Redesigning a minibinder against a DUF2383 protein

The target is a bacterial DUF2383 domain-containing protein.

Target sequence: MNVQTKTDLRPETISKLQDLGRINLDSSKGFDDAAEHVKNPHLADLFRELATERRSQLNELNTFIDVNGEDTVVQGSYAAKFHRMWMKFRDSVSSDNAHTILSEAEYGEDQIKEAYEDALKETAGSPMNDVLQKQYAQVKSAHDRVRDLRDTTASK

Starting binder sequence: QGISAALIIILLQQIYIAALLGRAEEVYEEVKERYKDLLTEEQLRLLREYYEEVQEEVEEERRRRQ

The two are predicted to dock like this:
């Protein structure tokens, strides 16, 4: 019987941490970029907070990946693909619709929440479970903050 | 009238995260349907190109990790 510790994780657990790491990395970059482009200060503040939380979650996952001697998550291809596409879309931009933006952000938070639920199922009994449960609770709280701000806005 | 910069950013991010989760086609089709009346034909084509590039990159990255 092989018992995992936080410094001796099974390969499938490491792979799941790397998957969540990529999700957190790209989520953080997306929220930072969105915050730079919204004119509504409440959206900008929320998005910066979310980006900071996703970066913190990534850094925590990378700590455990690193102590296990595996490749940490430091870069993705998101920035290059986004930049190319943004340059092509920007000519048709209009004013912000806060309700619509927050509705789509809530959908994205649901995807991340589901990723944590799947990770918790796939790593049941892992020593990483307490870290993942904590991050899952943070993601649920982020989802609720997005929803609550959306509900204070008017639909168009 | 177009789509806001922040909304574009959030939608592109949704598709990218969905690809990491193996759900890119579902999410891309939903985004396309929701915004087909706000996006031009050229923008719809670009959205499809983005989705396809993201899918290929995620598949290639998965192969490298194995």
């Amino acid at each position: 019987m092989n018992v995992q510790t936080k410094t001796d994780l099974r390969p499938e657990t490491i792979s799941k941490l790397q998957d969540l790491g990529r999700i957190n990395l790209d989520s953080s970059k997306g929220f930072d970029d969105a915050a730079e482009h919204v004119k509504n200060p409440h959206l900008a503040d929320l998005f910066r907070e979310l980006a900071t939380e996703r970066r913190s979650q990534l850094n925590e996952l990378n700590t455990f990946i690193d102590v296990n001697g595996e490749d940490t998550v430091v870069q993705g291809s998101y920035a290059a693909k986004f930049h190319r596409m943004w340059m092509k879309f920007r000519d048709s931009v209009s004013s912000d619709n806060a309700h619509t933006i927050l509705s789509e952000a809530e959908y994205g938070e649901d995807q991340i929440k589901e990723a944590y639920e799947d990770a918790l199922k796939e790593t049941a009994g892992s020593p990483m479970n307490d870290v993942l449960q904590k991050q899952y609770a943070q993601v649920k709280s982020a989802h609720d903050r997005v929803r609550d701000l959306r509900d204070t806005t008017a639909s168009k | 009238q177009g789509i806001s910069a922040a909304l574009i950013i959030i939608l592109l991010q949704q598709i990218y995260i969905a690809a990491l989760l193996g759900r890119a086609e579902e999410v891309y089709e939903e985004v396309k349907e929701r915004y087909k009346d706000l996006l031009t034909e050229e923008q719809l084509r670009l959205l499809r190109e983005y989705y396809e590039e993201v899918q290929e990159e995620v598949e290639e990255e998965r192969r490298r990790r194995q």

All structures here are computer models, and the effects on binding are predicted from them rather than measured.

Trial 1 makes the substitution Q13F in the binder's first helix. There is reason to expect that it weakens binding. Phenylalanine gains contact with target S27 and F31 but gives up glutamine's hydrogen bond to the backbone of target D26, while binder I9, I10 and I17 lose contacts. The ring may fit poorly in these surroundings. The parent sequence, meaning the best design so far, is unchanged.

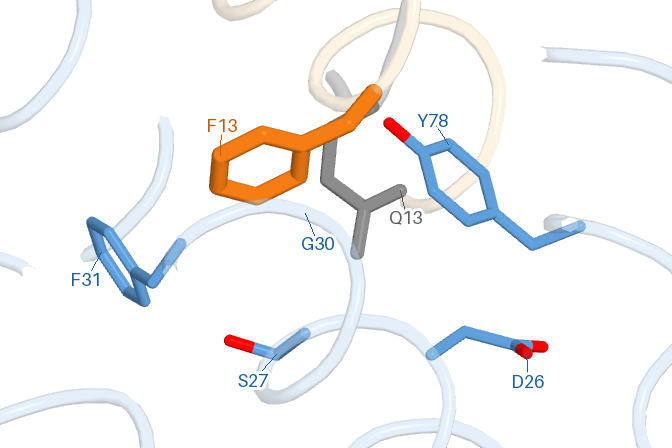
Q13F near target D26, S27 and F31, with the old side chain gray, the new one orange and target residues blue. Throughout, dashed lines are the polar contacts of just the one model drawn; the discussion ignores those that don't recur across predictions.

Trial 2 is A5S, in the first helix. With it, binding would probably be about the same. Serine touches target H37 and W86 as alanine does, and adds V93. Either small side chain seems to fit, and the parent sequence keeps alanine.

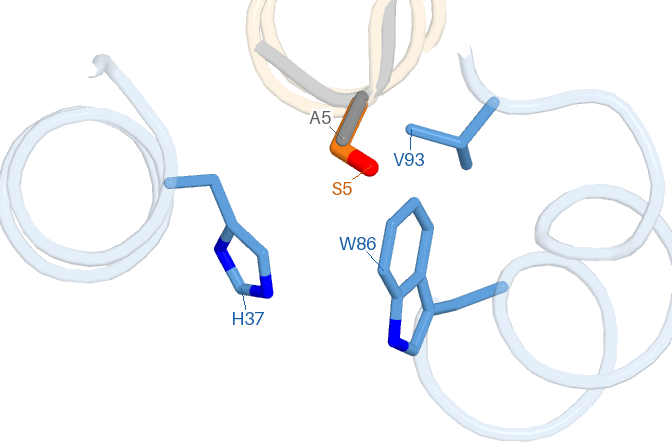
A5S beside target H37, W86 and V93.

Trial 3 combines A6G, I9L and Y16F in the first helix with E61V in the third. The model suggests that they lower affinity. Position 9 loses target G30 and F82, position 16 loses target Y78, and valine cannot keep the salt bridge to target R22. Glycine may also loosen the helix, but no single cause is isolated.

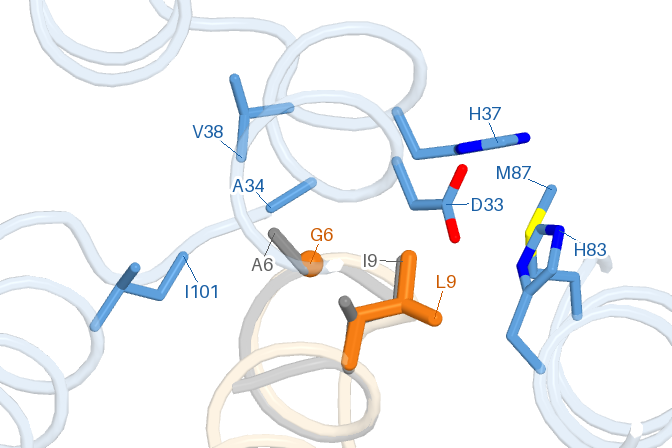
I9L and A6G near target D33, A34, H37 and V38.

Trial 4 places L39H in a binder loop. There is reason to expect much weaker binding. Leucine only grazes target F89, and histidine has no lasting contact, so direct interactions do not explain the drop. Binder L7, I10 and Q14 lose contacts, hinting at an indirect effect on the first helix.

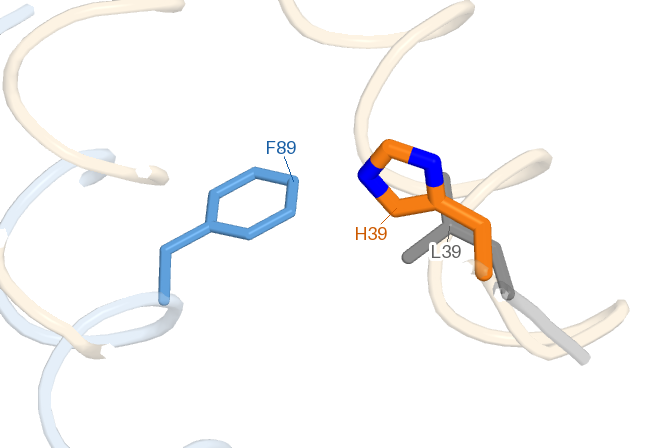
L39H with target F89.

Trial 5 is L21F, in the first helix. If it were made, binding would probably be compromised. The ring keeps target A115 but trades Q111 for I23, and the salt bridge from binder R23 to target E114 disappears. Leucine's shape may suit this patch better.

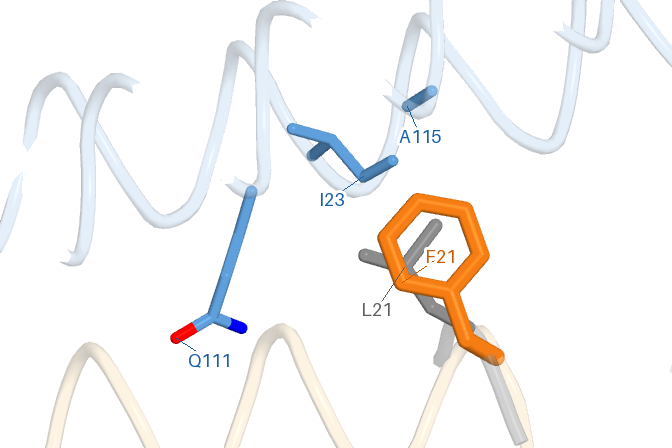
L21F among target I23, Q111 and A115.

Trial 6 spreads S4I, L20F, R34I and E53R across the binder. The model suggests that they leave affinity lower than before. The binder adopts a different pose, with position 34 exchanging its salt bridge to target E104 for contact with D130, V131 and K134. Position 53 loses its bridge to target R84. These charge pairs may help set the orientation.

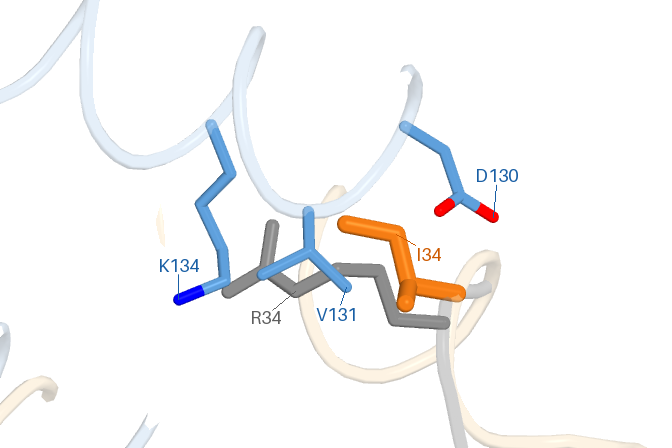
R34I near target D130, V131 and K134, with the old binder laid onto the new pose.

Trial 7 makes Y16R, L38K and E57F, one in each helix. There is reason to expect that they strengthen binding. Arginine keeps tyrosine's contact with target Y78 and adds hydrogen bonds to S77 and the D26 backbone. Binder F57 rests against target G76 and S77, where glutamate made little contact, while position 38 stays off the interface. A better grip around this target loop may explain the gain. All three substitutions enter the parent sequence.

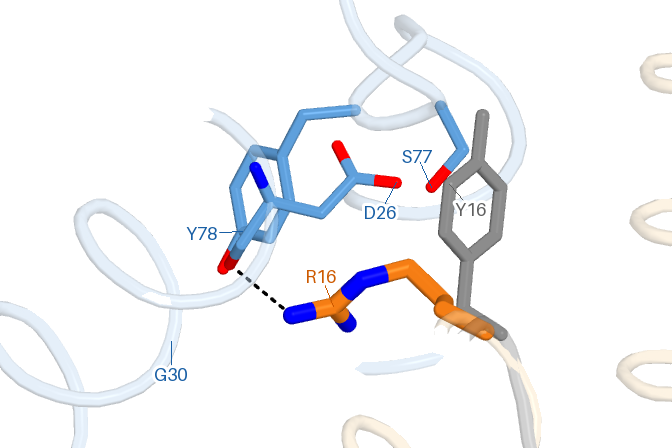
Y16R beside target D26, S77 and Y78.

Trial 8 is L7K, in the first helix. With it, binding would probably be severely compromised. Leucine lies against target T100, I101 and E104. Lysine gains a salt bridge to target D96 and a hydrogen bond to T100 but loses I101. The new polar bonds apparently cannot repay the cost of placing a charge at a hydrophobic contact.

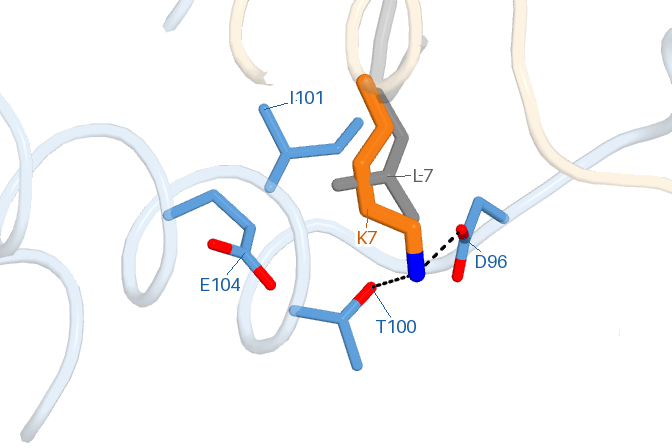
L7K among target D96, T100, I101 and E104.

Trial 9 tries L7F at the same site. The model suggests that it lowers affinity. Phenylalanine also loses target I101, and binder Q14 loses its hydrogen bonds to target E104. Being hydrophobic thus seems insufficient here without a shape that reaches target I101.

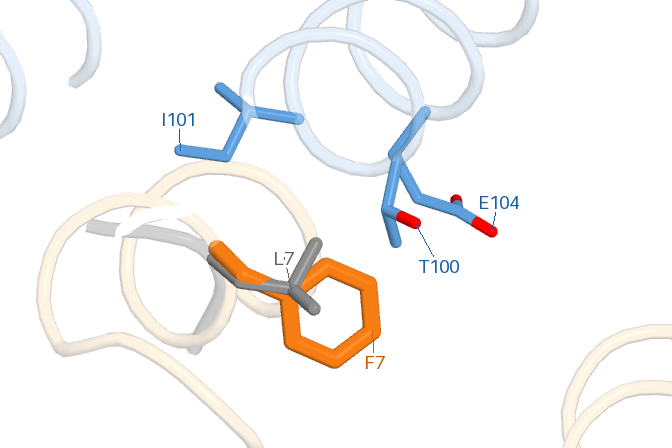
L7F beside target T100, I101 and E104.

Trial 10 joins A6V and L11N in the first helix with L47Y and V54T in the third. There is reason to expect weaker binding. Valine adds contact with target H37 and I101, asparagine swaps packing against target E104 for a hydrogen bond, and position 54 loses target F82. Binder I10 also leaves target F31 and A34, so lost nonpolar packing may outweigh the additions.

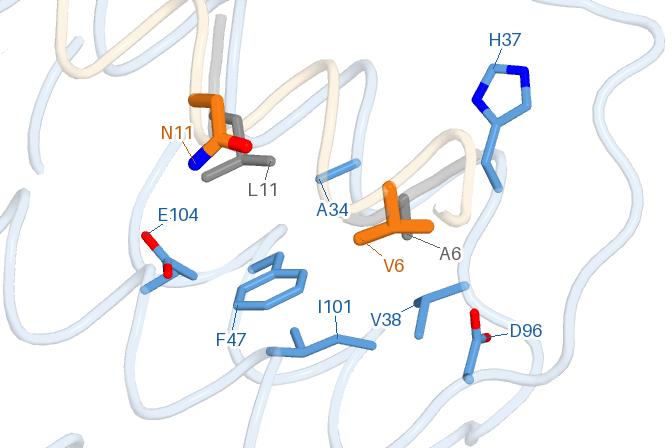
A6V and L11N near target H37, V38, I101 and E104.

Trial 11 puts A6I, R16H and L21H in the first helix. If these were made, binding would probably suffer. Histidine 16 hydrogen bonds to target D26 but no longer to S77, and histidine 21 bonds to target Q111 and D118 while leaving I23. Isoleucine reaches target H37 and I101, but binder A5 and I10 lose contacts, as they do with valine. Bulk at position 6 may displace its neighbours.

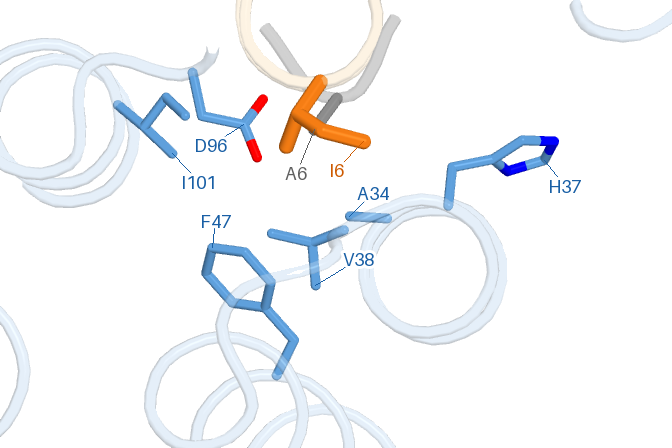
A6I near target H37, V38 and I101.

Trial 12 combines L7M, I9F, R16Y and F57E. The model suggests that they reduce affinity. Methionine preserves leucine's contacts, and phenylalanine 9 adds target F82. The other two substitutions restore starting residues, gaining a salt bridge to target K81 but removing the hydrogen bonds to S77 and the D26 backbone. That reversal plausibly contributes.

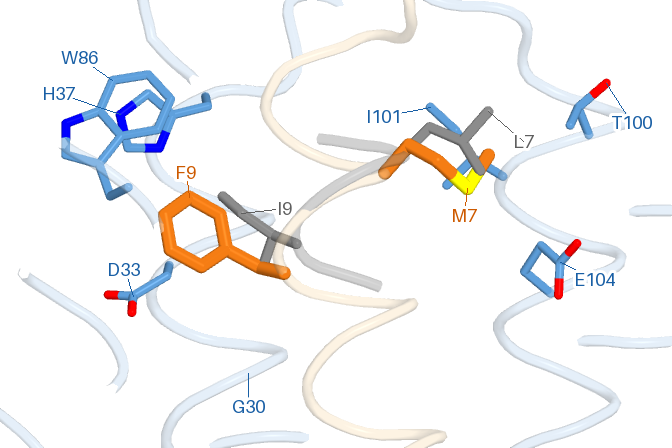
I9F and L7M near target D33, H37, W86, I101 and E104.

Trial 13 is Y50F, in the third helix. There is reason to expect that it makes binding neither stronger nor weaker. The ring stays against target F82, though it loses M85. The hydroxyl appears dispensable, but the parent sequence retains tyrosine.

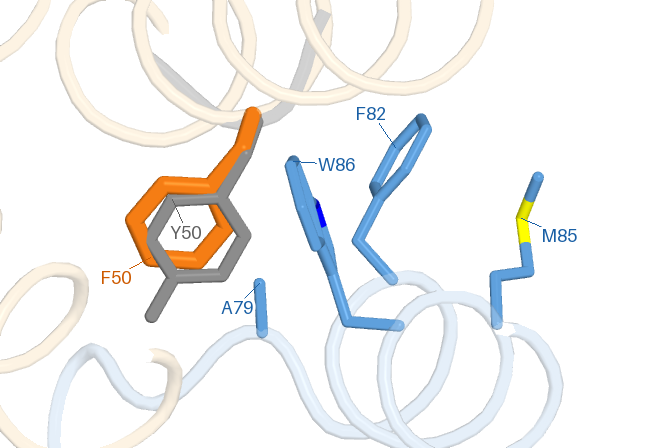
Y50F near target F82 and M85.

Trial 14 makes R16K, R23K and F57K, one in each helix. With them, binding would probably be little changed. Position 16 loses its hydrogen bonds and position 57 leaves the target, while binder K23 and E61 form salt bridges to target E114 and R22, respectively. Gains and losses may cancel, and the parent sequence stands.

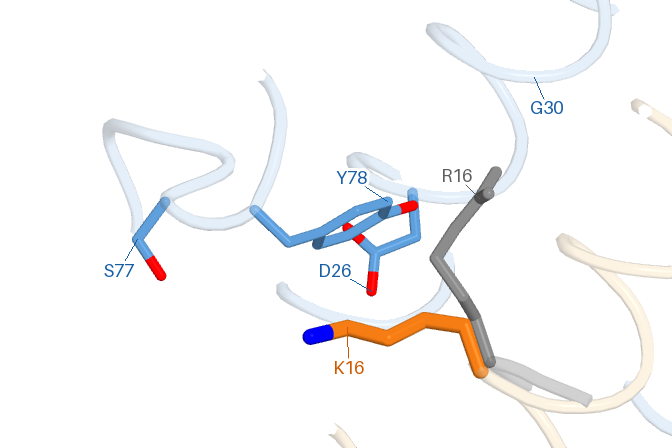
R16K beside target D26, S77 and Y78.

Trial 15 brings I8L, Q13F, Q14R and L20M to the first helix. The model suggests that they leave affinity higher than before. Arginine replaces glutamine's hydrogen bonds to target E104 with a salt bridge, lies along Y107 and G108, and adds a hydrogen bond to Q111. Binder F13 meets target F31, binder L8 keeps target F89 but loses W86, and methionine preserves leucine's contacts. Since Q13F alone is unfavorable in the starting design, its value may depend on its neighbours, or the other substitutions may compensate. All four join the parent sequence.

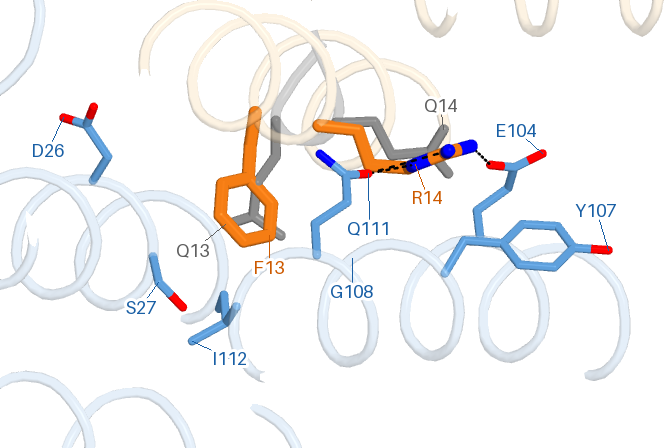
Q14R and Q13F near target S27, E104, Y107, G108 and Q111.

Trial 16 combines L8Y and R14E in the first helix with R34K in the second. There is reason to expect far weaker binding. The model cannot place this variant reliably, so its contacts are unknown. In the parent sequence both arginines pair with target E104, and glutamate at position 14 would plausibly repel it.

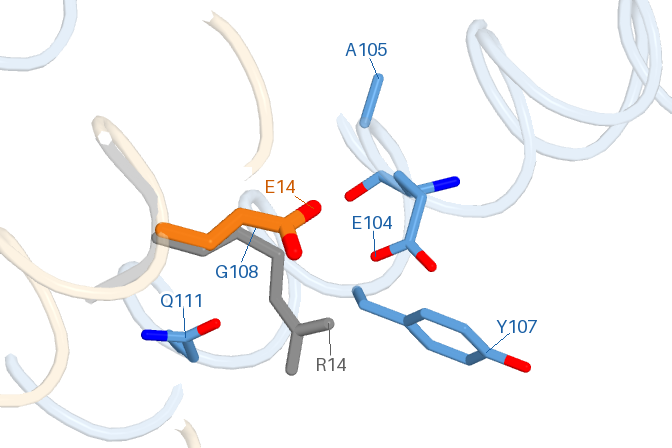
R14E near target E104, Y107 and Q111, with the variant laid onto the earlier design's pose.

Trial 17 makes G2R, A6N, L11R and R16K, in the opening loop and first helix. If these were made, binding would probably be greatly impaired. Again no trustworthy pose emerges. In the parent sequence, binder A6 sits against target A34 and H37, and binder L11 against target E104. Larger polar groups may disrupt that close fit.

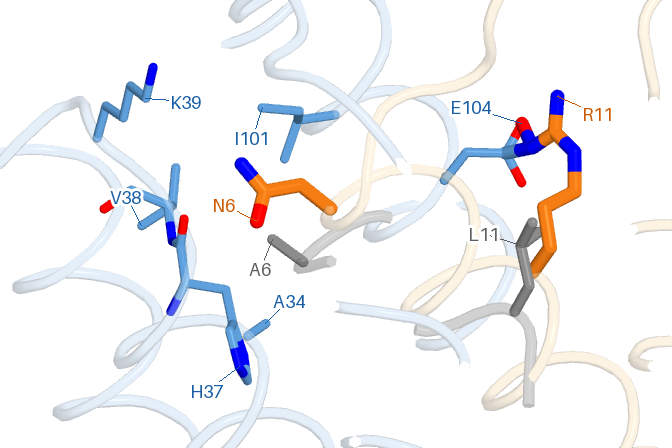
A6N and L11R near target A34, H37 and E104.

Trial 18 is I9A, in the first helix. The model suggests that it raises affinity. Alanine keeps target D33 and A34, gives up G30 and H37, and gains F82. Binder A6 now reaches target V38, binder F13 reaches target G108, and binder R16 bonds to the target's D26 backbone. A smaller side chain may let the helix settle closer, consistent with the poorer results of the sets containing I9L and I9F. The parent sequence takes I9A.

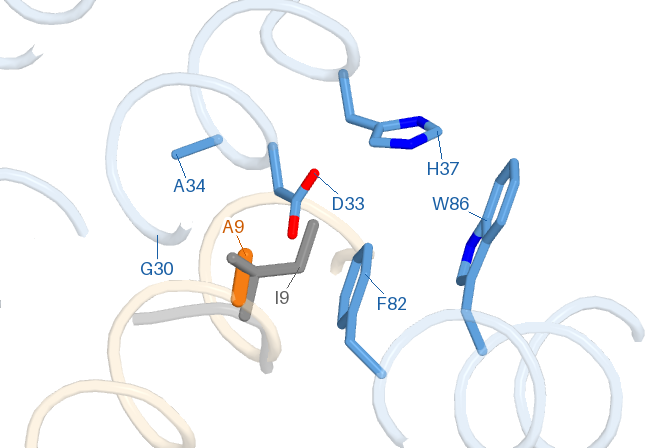
I9A beside target D33, A34 and F82.

Trial 19 is F13H, one helical turn further along. There is reason to expect that it weakens binding. Histidine retains target S27 and G30 but loses F31 and G108. In this background, the larger, nonpolar ring seems to fill the space between target helices better, and phenylalanine stays.

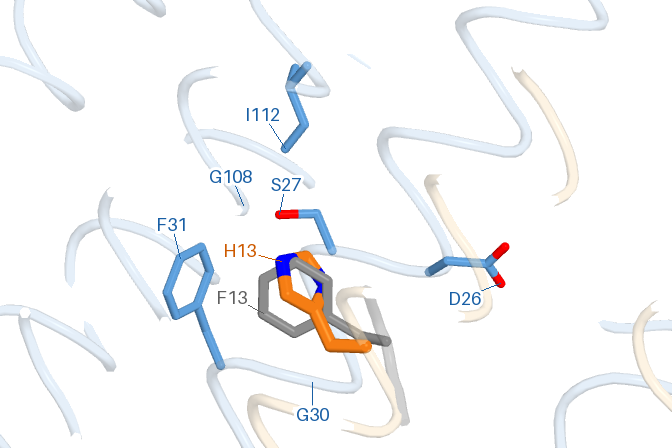
F13H among target S27, G30, F31 and G108.

The best design overall comes from trial 18 and is predicted to bind far better than the start. It carries I8L, I9A, Q13F, Q14R, Y16R, L20M, L38K and E57F.

Final binder sequence: QGISAALLAILLFRIRIAAMLGRAEEVYEEVKERYKDKLTEEQLRLLREYYEEVQEFVEEERRRRQ

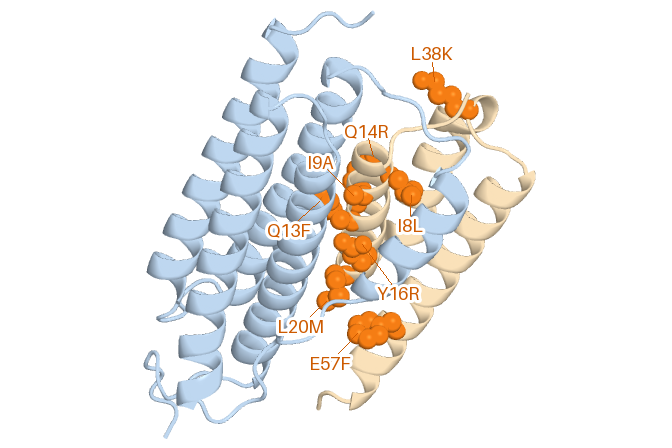
The final complex, with the target pale blue, the binder pale orange and side chains that differ from the start as orange spheres.

The predictions favor an interface carried by the binder's first helix, with small side chains at positions 5, 6 and 9 facing the target around A34 and H37. They favor leucine at 7 against target I101, leucine at 21 against target A115, and nonpolar residues at 8, 10, 11, 12 and 17. Phenylalanine at 13 suits target F31 in the final background, though not as a lone change to the start. Arginines at 14 and 34 complement target E104, and arginine at 16 complements target D26, although none is tested alone. The predictions argue against lysine or phenylalanine at 7, phenylalanine at 21, and histidine at 13 or at loop position 39. Less directly, they also discourage bulk at 6 and 9 and a negative charge facing target E104.